Q: A tryptophan sits among the helices of this site on the STAS domain-containing protein from Wohlfahrtiimonas, and the binder facing it is a nanobody.

Target: MSDCLKATGQGVYQLIGEFNKFTIPEYDRVIRTAFKNEAPSLLSLNAVSRCDSAFVALLISYKHDYPSLALDAIPEQLSKLLMLYNVANWFTH

Starting nanobody: QLQLVESGGGLVQAGGSMRLSCAASRNIKRLVVGWHRQAPGKQRELVAKILYGLTDYADSVKGRFTISRDNTKNTVYLQMNSLKVEDTAVYYCAAGLSFDDFDYWGQGTQVTVSS

In silico complex, binder last:
């Protein structure tokens, strides 16, 4: 099983690895299982090595299901994608 | 595995309205869903796409077409108003995990706009 997620407690998680349309189906299953046990408040993205618009869609789905979710350590390329899709302010306070 | 079935196409007079429906075989809540069209001899082009409440439209249809969805029915709609002859095409429903790549496609429904 790929280790795409590290829980540090109190709703804080780190996402790990490459997130694209090929990896997301399995990673999402693992991540949502963890989220059901402890709802996320903060996702750190400092260990995400590559991201594209599929990752943006995944993050939007998490924000929809967990409205108070925020992101930390957003890679610059992801920040540009979030701005492109008009959702950059969704993941700040 | 996801199956998409379009309906609602047909013949309509220019200036008229038509609503297309795309029924999905399973829950599509977390997928990006889009309508594409292909006129004879032309490349397939994106018309509109939706993820949750986020929508995006091709410039050629902005203000005339509205994409929406009903997750309780696993259905996505394209409301087309002020139709032009140039809107004549086969319209395809498509879905995927990203905003720019669609993995699942319907068989298409013909829309013909007569002058």
């Amino acid at each position: 099983m790929s280790d795409c997620l590290k829980a540090t407690g109190q709703g804080v998680y780190q996402l790990i690895g490459e997130f694209n349309k090929f990896t997301i189906p399995e990673y999402d299953r693992v991540i949502r299982t963890a989220f059901k046990n402890e709802a996320p408040s903060l996702l750190s993205l400092n260990a995400v090595s590559r991201c594209d618009s599929a990752f943006v869609a995944l993050l939007i789905s998490y924000k929809h299901d967990y409205p108070s979710l925020a992101l930390d350590a957003i890679p610059e390329q992801l920040s540009k994608l979030l701005m492109l899709y008009n959702v950059a302010n969704w993941f700040t306070h | 595995q996801l199956q998409l079935v379009e309906s609602g196409g047909g013949l309509v007079q220019a200036g008229g309205s038509m609503r297309l429906s795309c029924a999905a075989s399973r829950n599509i809540k977390r997928l990006v869903v889009g309508w594409h069209r292909q006129a004879p001899g032309k490349q397939r082009e994106l018309v509109a796409k939706i993820l949750y409440g986020l929508t995006d439209y091709a410039d050629s249809v902005k203000g005339r077409f509205t994409i929406s969805r009903d997750n309780t029915k696993n259905t996505v709609y394209l409301q087309m108003n002020s139709l032009k002859v140039e809107d004549t095409a086969v319209y395809y429903c498509a879905a995927g995990l990203s905003f720019d790549d669609f993995d699942y496609w319907g068989q298409g429904t013909q829309v013909t706009v007569s002058s």

How are its mutants judged?

A: Every effect reflects how a modelled interface is rated, so structures and outcomes alike are computed, not measured. Each mutant is built on and compared with the incumbent, the best design so far. Numbering is sequential along each chain, without an antibody scheme.

Q: Arg30 in the binder's CDR1 lies against the target's like-charged Arg32, and Ser98 in CDR3 touches target Ser53 and Ala54. Should Arg30Asp+Ser98Asn be considered a gain-of-binding mutant?

A: No, it is predicted to lose binding badly. No reliable pose emerges, so contacts cannot explain why.

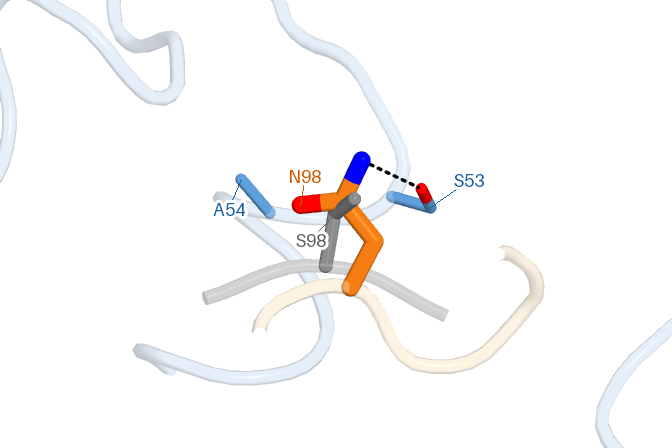
Ser98Asn beside target Ser53 and Ala54, with the old side chain gray, the new one orange and target residues blue. Here and below, any dashes link polar atoms that lie close in one sampled model; some don't hold up in repeat predictions, and the text doesn't count them.

Q: Leu51 in CDR2 rests on target Ala57 and Ile60, while Asp103 in CDR3 forms a salt bridge with target Lys21. Does Leu51Ile+Asp103Asn gain or lose affinity?

A: It loses much of its predicted affinity, and its placement is uncertain. Neutralizing the aspartate may contribute, as may isoleucine's different branching.

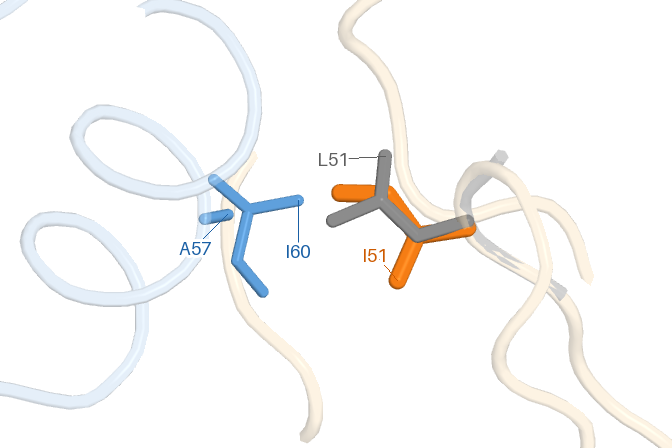
Leu51Ile beside target Ala57 and Ile60.

Q: Leu97 in CDR3 touches target Pro25 and Lys21, the partner of binder Asp103. Does Leu97His+Asp103Gly leave affinity intact?

A: No, computed affinity drops sharply, with no dependable complex. Target Lys21 plausibly loses both nonpolar cover and a countercharge.

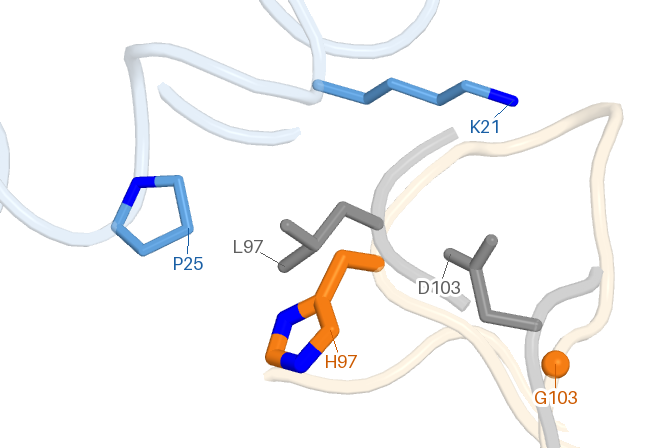
Leu97His+Asp103Gly beside target Lys21 and Pro25.

Q: In CDR2, Leu51 meets target Ala57 and Ile60, while Gly53 has no steady partner. Any binding penalty from Leu51Phe+Gly53Asp?

A: None; it's a predicted bonus, and this mutant becomes the incumbent. Phe51 keeps both contacts and Asp53 grazes target His64 and Trp90, though binder Phe99 leaves target Val56. The new ring may cover the nonpolar patch better, but neither mutation appears alone.

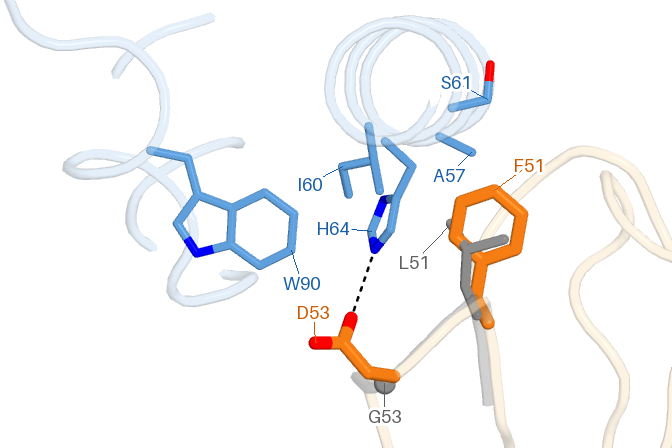
Leu51Phe+Gly53Asp beside target Ala57, Ile60, His64 and Trp90.

Q: Asp100 in CDR3 now hydrogen-bonds to target Ser53 and Tyr85, and binder Leu97 still covers target Lys21 and Pro25. What would you expect from Leu97Met+Asp100Trp?

A: Expect much weaker binding, with no settled pose. A bulky indole probably cannot replace the carboxylate's hydrogen bonds.

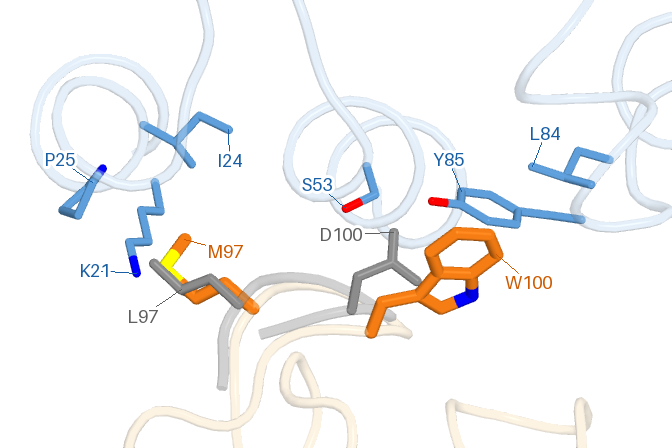
Leu97Met+Asp100Trp beside target Lys21, Pro25, Ser53 and Tyr85.

Q: Tyr52 in CDR2 leans on target Ser61 and His64. Phe99 in CDR3 contacts target Ser53, Ala57, Ile60 and Tyr85, with a backbone hydrogen bond to Ser53. Your verdict on Tyr52His+Phe99His: tighter, looser or the same?

A: Far looser in the prediction, which cannot place the binder reliably. Histidine may be too polar to replace these rings.

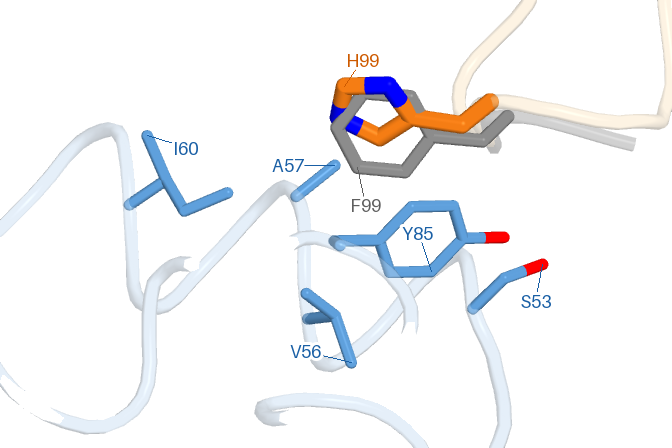
Phe99His beside target Ser53, Val56, Ala57, Ile60 and Tyr85.

Q: Leu54 in CDR2 nestles against target Ile60, Val87 and Trp90, sharing Ile60 with binder Phe99. Is Leu54Lys+Phe99Ser a gain-of-binding mutant?

A: No, modelled binding falls steeply and no clear arrangement appears. A charge and a small polar group likely suit this greasy surface poorly.

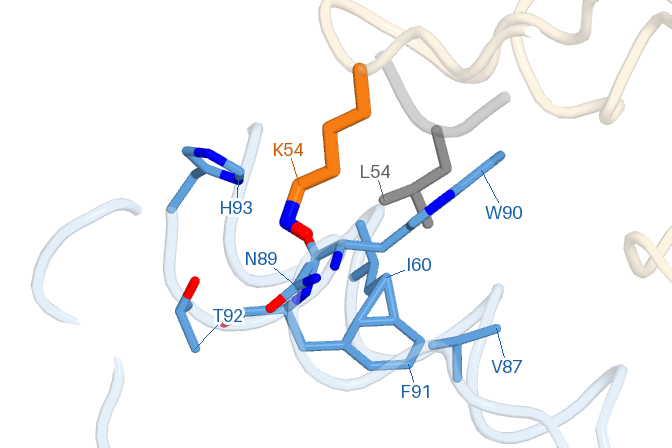
Leu54Lys beside target Ile60, Val87 and Trp90.

Q: Binder Ser98 touches target Ser53 and Ala54, while Phe99 spans target Ser53, Ala57, Ile60 and Tyr85. Tell me whether Ser98Tyr+Phe99Ser gains or loses affinity.

A: It loses predicted affinity. Tyr98 reaches target Ile24, Asp28, Ala57, Leu58 and Ser61, hydrogen-bonding to Asp28 and Arg32. But Ser99 only brushes target Lys21, binder Leu97 leaves that lysine, and binder Asp100 loses its bond to target Ser53. The new contacts apparently cannot replace the old.

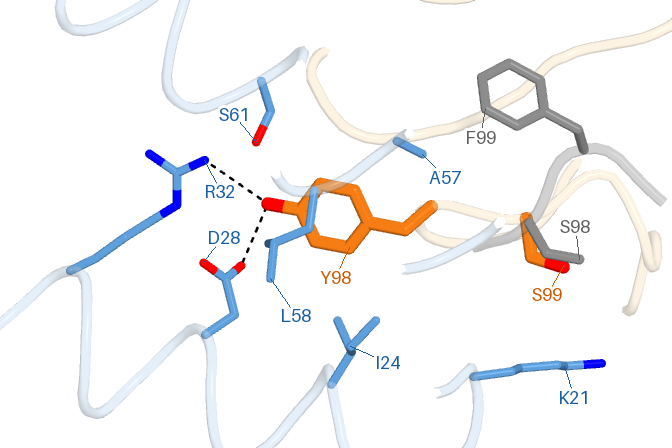
Ser98Tyr+Phe99Ser near target Lys21, Ile24, Asp28 and Arg32, with the old binder overlaid on the new pose.

Q: Binder Asp53 skims target His64 and Trp90, and binder Leu97 sits on target Lys21 and Pro25. Does Asp53Leu+Leu97Gly leave affinity intact?

A: No, expected affinity plunges, and the pose is unresolved. Glycine removes the side chain and may loosen CDR3.

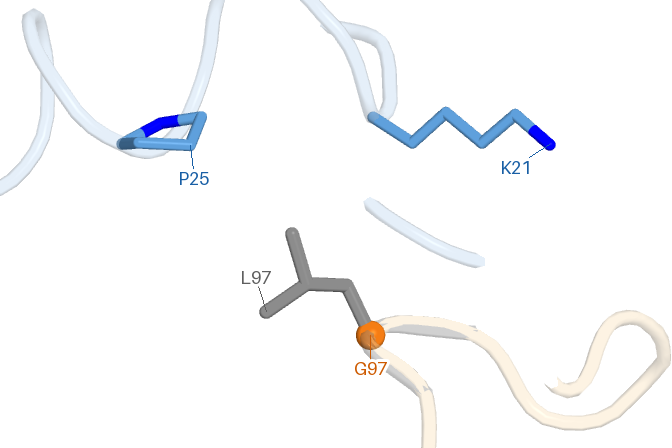
Leu97Gly beside target Lys21 and Pro25.

Q: Binder Phe51 covers target Ala57 and Ile60, and binder Tyr52 meets target Ser61 and His64. Any penalty from Phe51His+Tyr52Leu?

A: Yes, a large predicted penalty. Both positions keep their partners, Leu52 adds target Ile60, and binder Phe99 regains target Val56, so the contacts don't explain it.

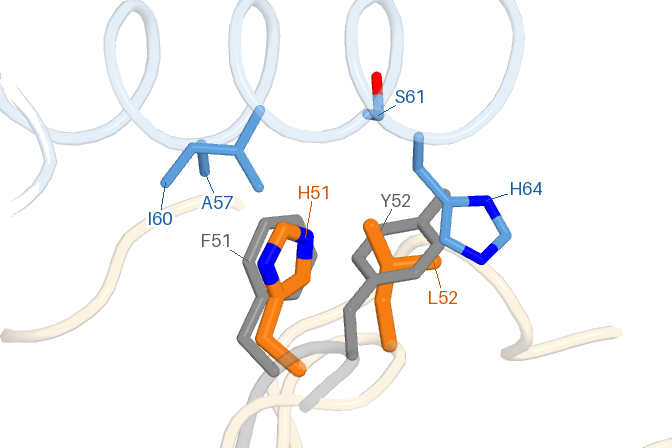
Phe51His+Tyr52Leu beside target Ala57, Ile60, Ser61 and His64.

Q: In the incumbent's CDR1, Lys29 and Arg30 form salt bridges with target Asp65, and Arg30 still adjoins target Arg32. What would you expect from Lys29Gln+Arg30Gln?

A: Expect weaker binding. Gln29 has no stable contact, while Gln30 hydrogen-bonds to target Arg32 and Ser61. Those bonds seem not to make up for the charge pairs.

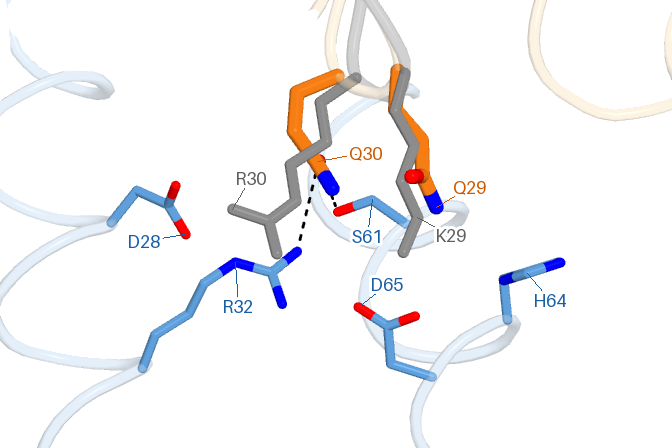
Lys29Gln+Arg30Gln beside target Arg32, Ser61 and Asp65.

Q: Binder Tyr52 lies along target Ser61 and His64, and binder Leu97 along target Lys21 and Pro25. Is Tyr52Asn+Leu97Ile tighter, looser or the same?

A: Much looser, as modelled. Asn52 retains only His64, although Ile97 adds target Ile24 and binder Phe99 recovers target Val56. Losing tyrosine's broad ring may outweigh those additions.

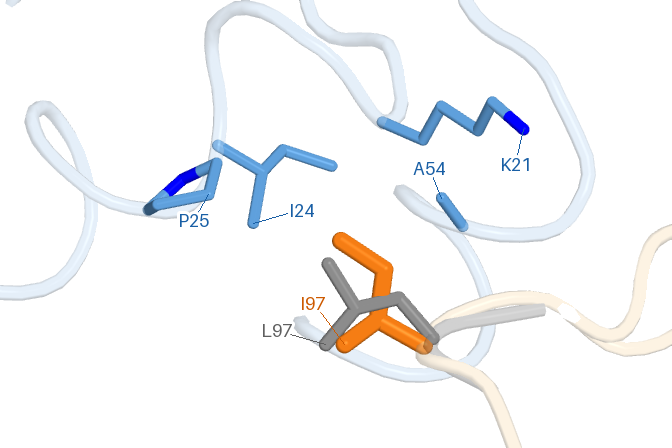
Leu97Ile beside target Lys21, Ile24 and Pro25.

Q: Take binder Arg30, by target Arg32 and Asp65, with binder Leu97, on target Lys21 and Pro25. Is Arg30Gln+Leu97Gln a gain-of-binding mutant?

A: No, the computed loss is large. Gln30 scarcely reaches target Asp28 and Arg32, and Gln97 only skims target Lys21, Pro25, Ala54 and Ala57. Such glancing contacts probably cannot replace close packing and a salt bridge.

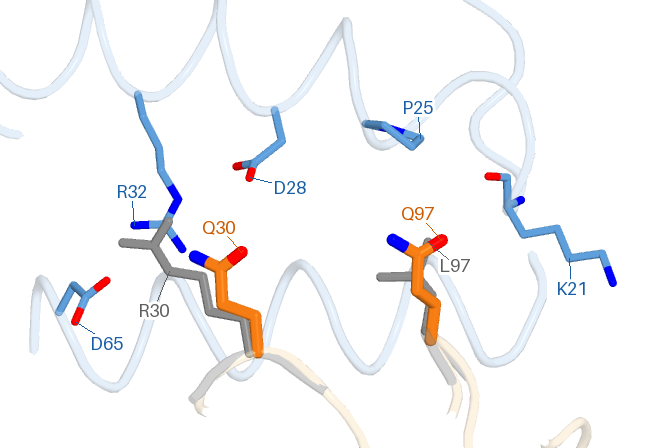
Arg30Gln+Leu97Gln beside target Lys21, Pro25, Asp28 and Arg32.

Q: Binder Leu97 and Ser98 together touch target Lys21, Pro25, Ser53 and Ala54. Does Leu97Glu+Ser98Tyr gain or lose affinity?

A: It loses heavily in the prediction, without a trustworthy pose. Glutamate could pair with lysine, but this spot may need leucine's particular nonpolar fit instead.

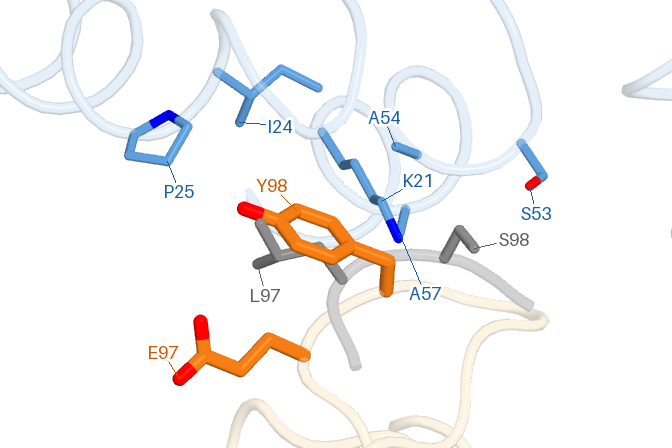
Leu97Glu+Ser98Tyr beside target Lys21, Pro25, Ser53 and Ala54.

Q: Binder Leu54 contacts target Ile60, Val87 and Trp90, and binder Phe99 contacts target Ser53, Ala57, Ile60 and Tyr85. Does Leu54Tyr+Phe99Leu leave affinity intact?

A: No, predicted affinity actually increases greatly, making this the incumbent. Tyr54 keeps the same partners, and Leu99 trades target Ile60 for Val56 while preserving its backbone bond to Ser53. Binder Phe51 adds target Ser61 and binder Asp53 settles against target Trp90, though binder Lys29 and Ser98 leave target Asp65 and Ser53, respectively. Shifting bulk between the loops may improve the fit, but the credit cannot be divided.

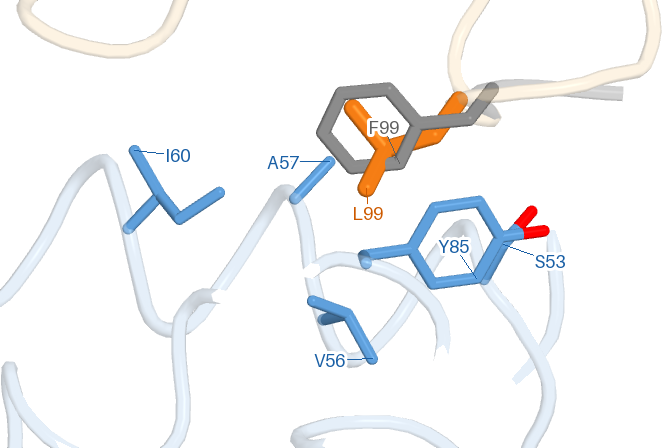
Phe99Leu beside target Ser53, Val56, Ala57, Ile60 and Tyr85.

Q: Binder Leu99 now sits among target Ser53, Val56, Ala57 and Tyr85, and binder Asp103 pairs with target Lys21. Any penalty from Leu99Arg+Asp103Asn?

A: Yes, a steep predicted penalty, leaving no convincing complex. Burying a charge and breaking a salt bridge could both contribute.

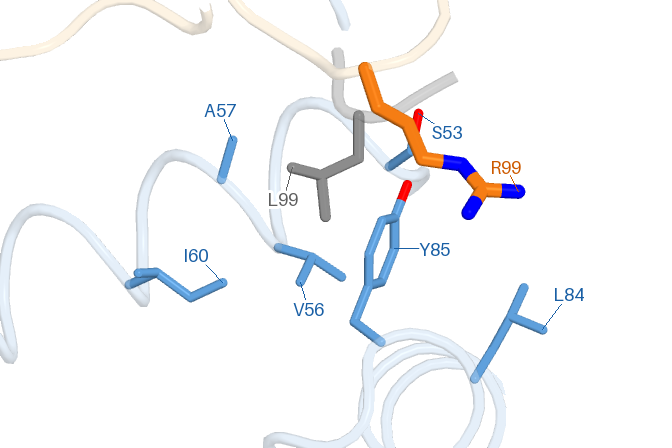
Leu99Arg beside target Ser53, Val56, Ala57 and Tyr85.

Q: Which design is best overall?

A: Leu51Phe+Gly53Asp+Leu54Tyr+Phe99Leu, with a confidently modelled interface and far better predicted binding than the start.

Its sequence: QLQLVESGGGLVQAGGSMRLSCAASRNIKRLVVGWHRQAPGKQRELVAKIFYDYTDYADSVKGRFTISRDNTKNTVYLQMNSLKVEDTAVYYCAAGLSLDDFDYWGQGTQVTVSS

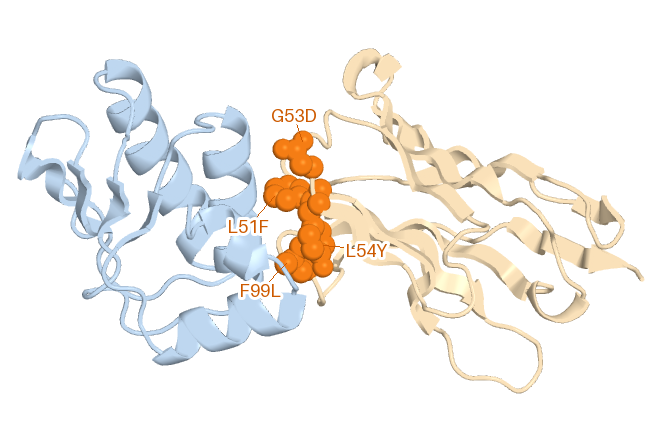
The final complex, with the target pale blue, the binder pale orange and the mutated side chains as orange spheres.

Q: What does this target want from a binder?

A: The predictions favor large aromatics at binder positions 51, 52 and 54, over the target's helical surface around Ile60, His64 and Trp90. In CDR3 they favor leucine at 97 against target Lys21 and Pro25, and at 99 against target Val56, Ala57 and Tyr85. Acids border that packing: binder Asp100 hydrogen-bonds to target Ser53 and Tyr85, while binder Asp101 and Asp103 pair with target Lys21. Binder Arg30 pairs with target Asp28.

The predictions disfavor charged or polar replacements at the binder's hydrophobic positions, enlarging its Ser98, and removing its Asp100 or Asp103. Because every mutation comes paired with another, each single-position preference remains an inference.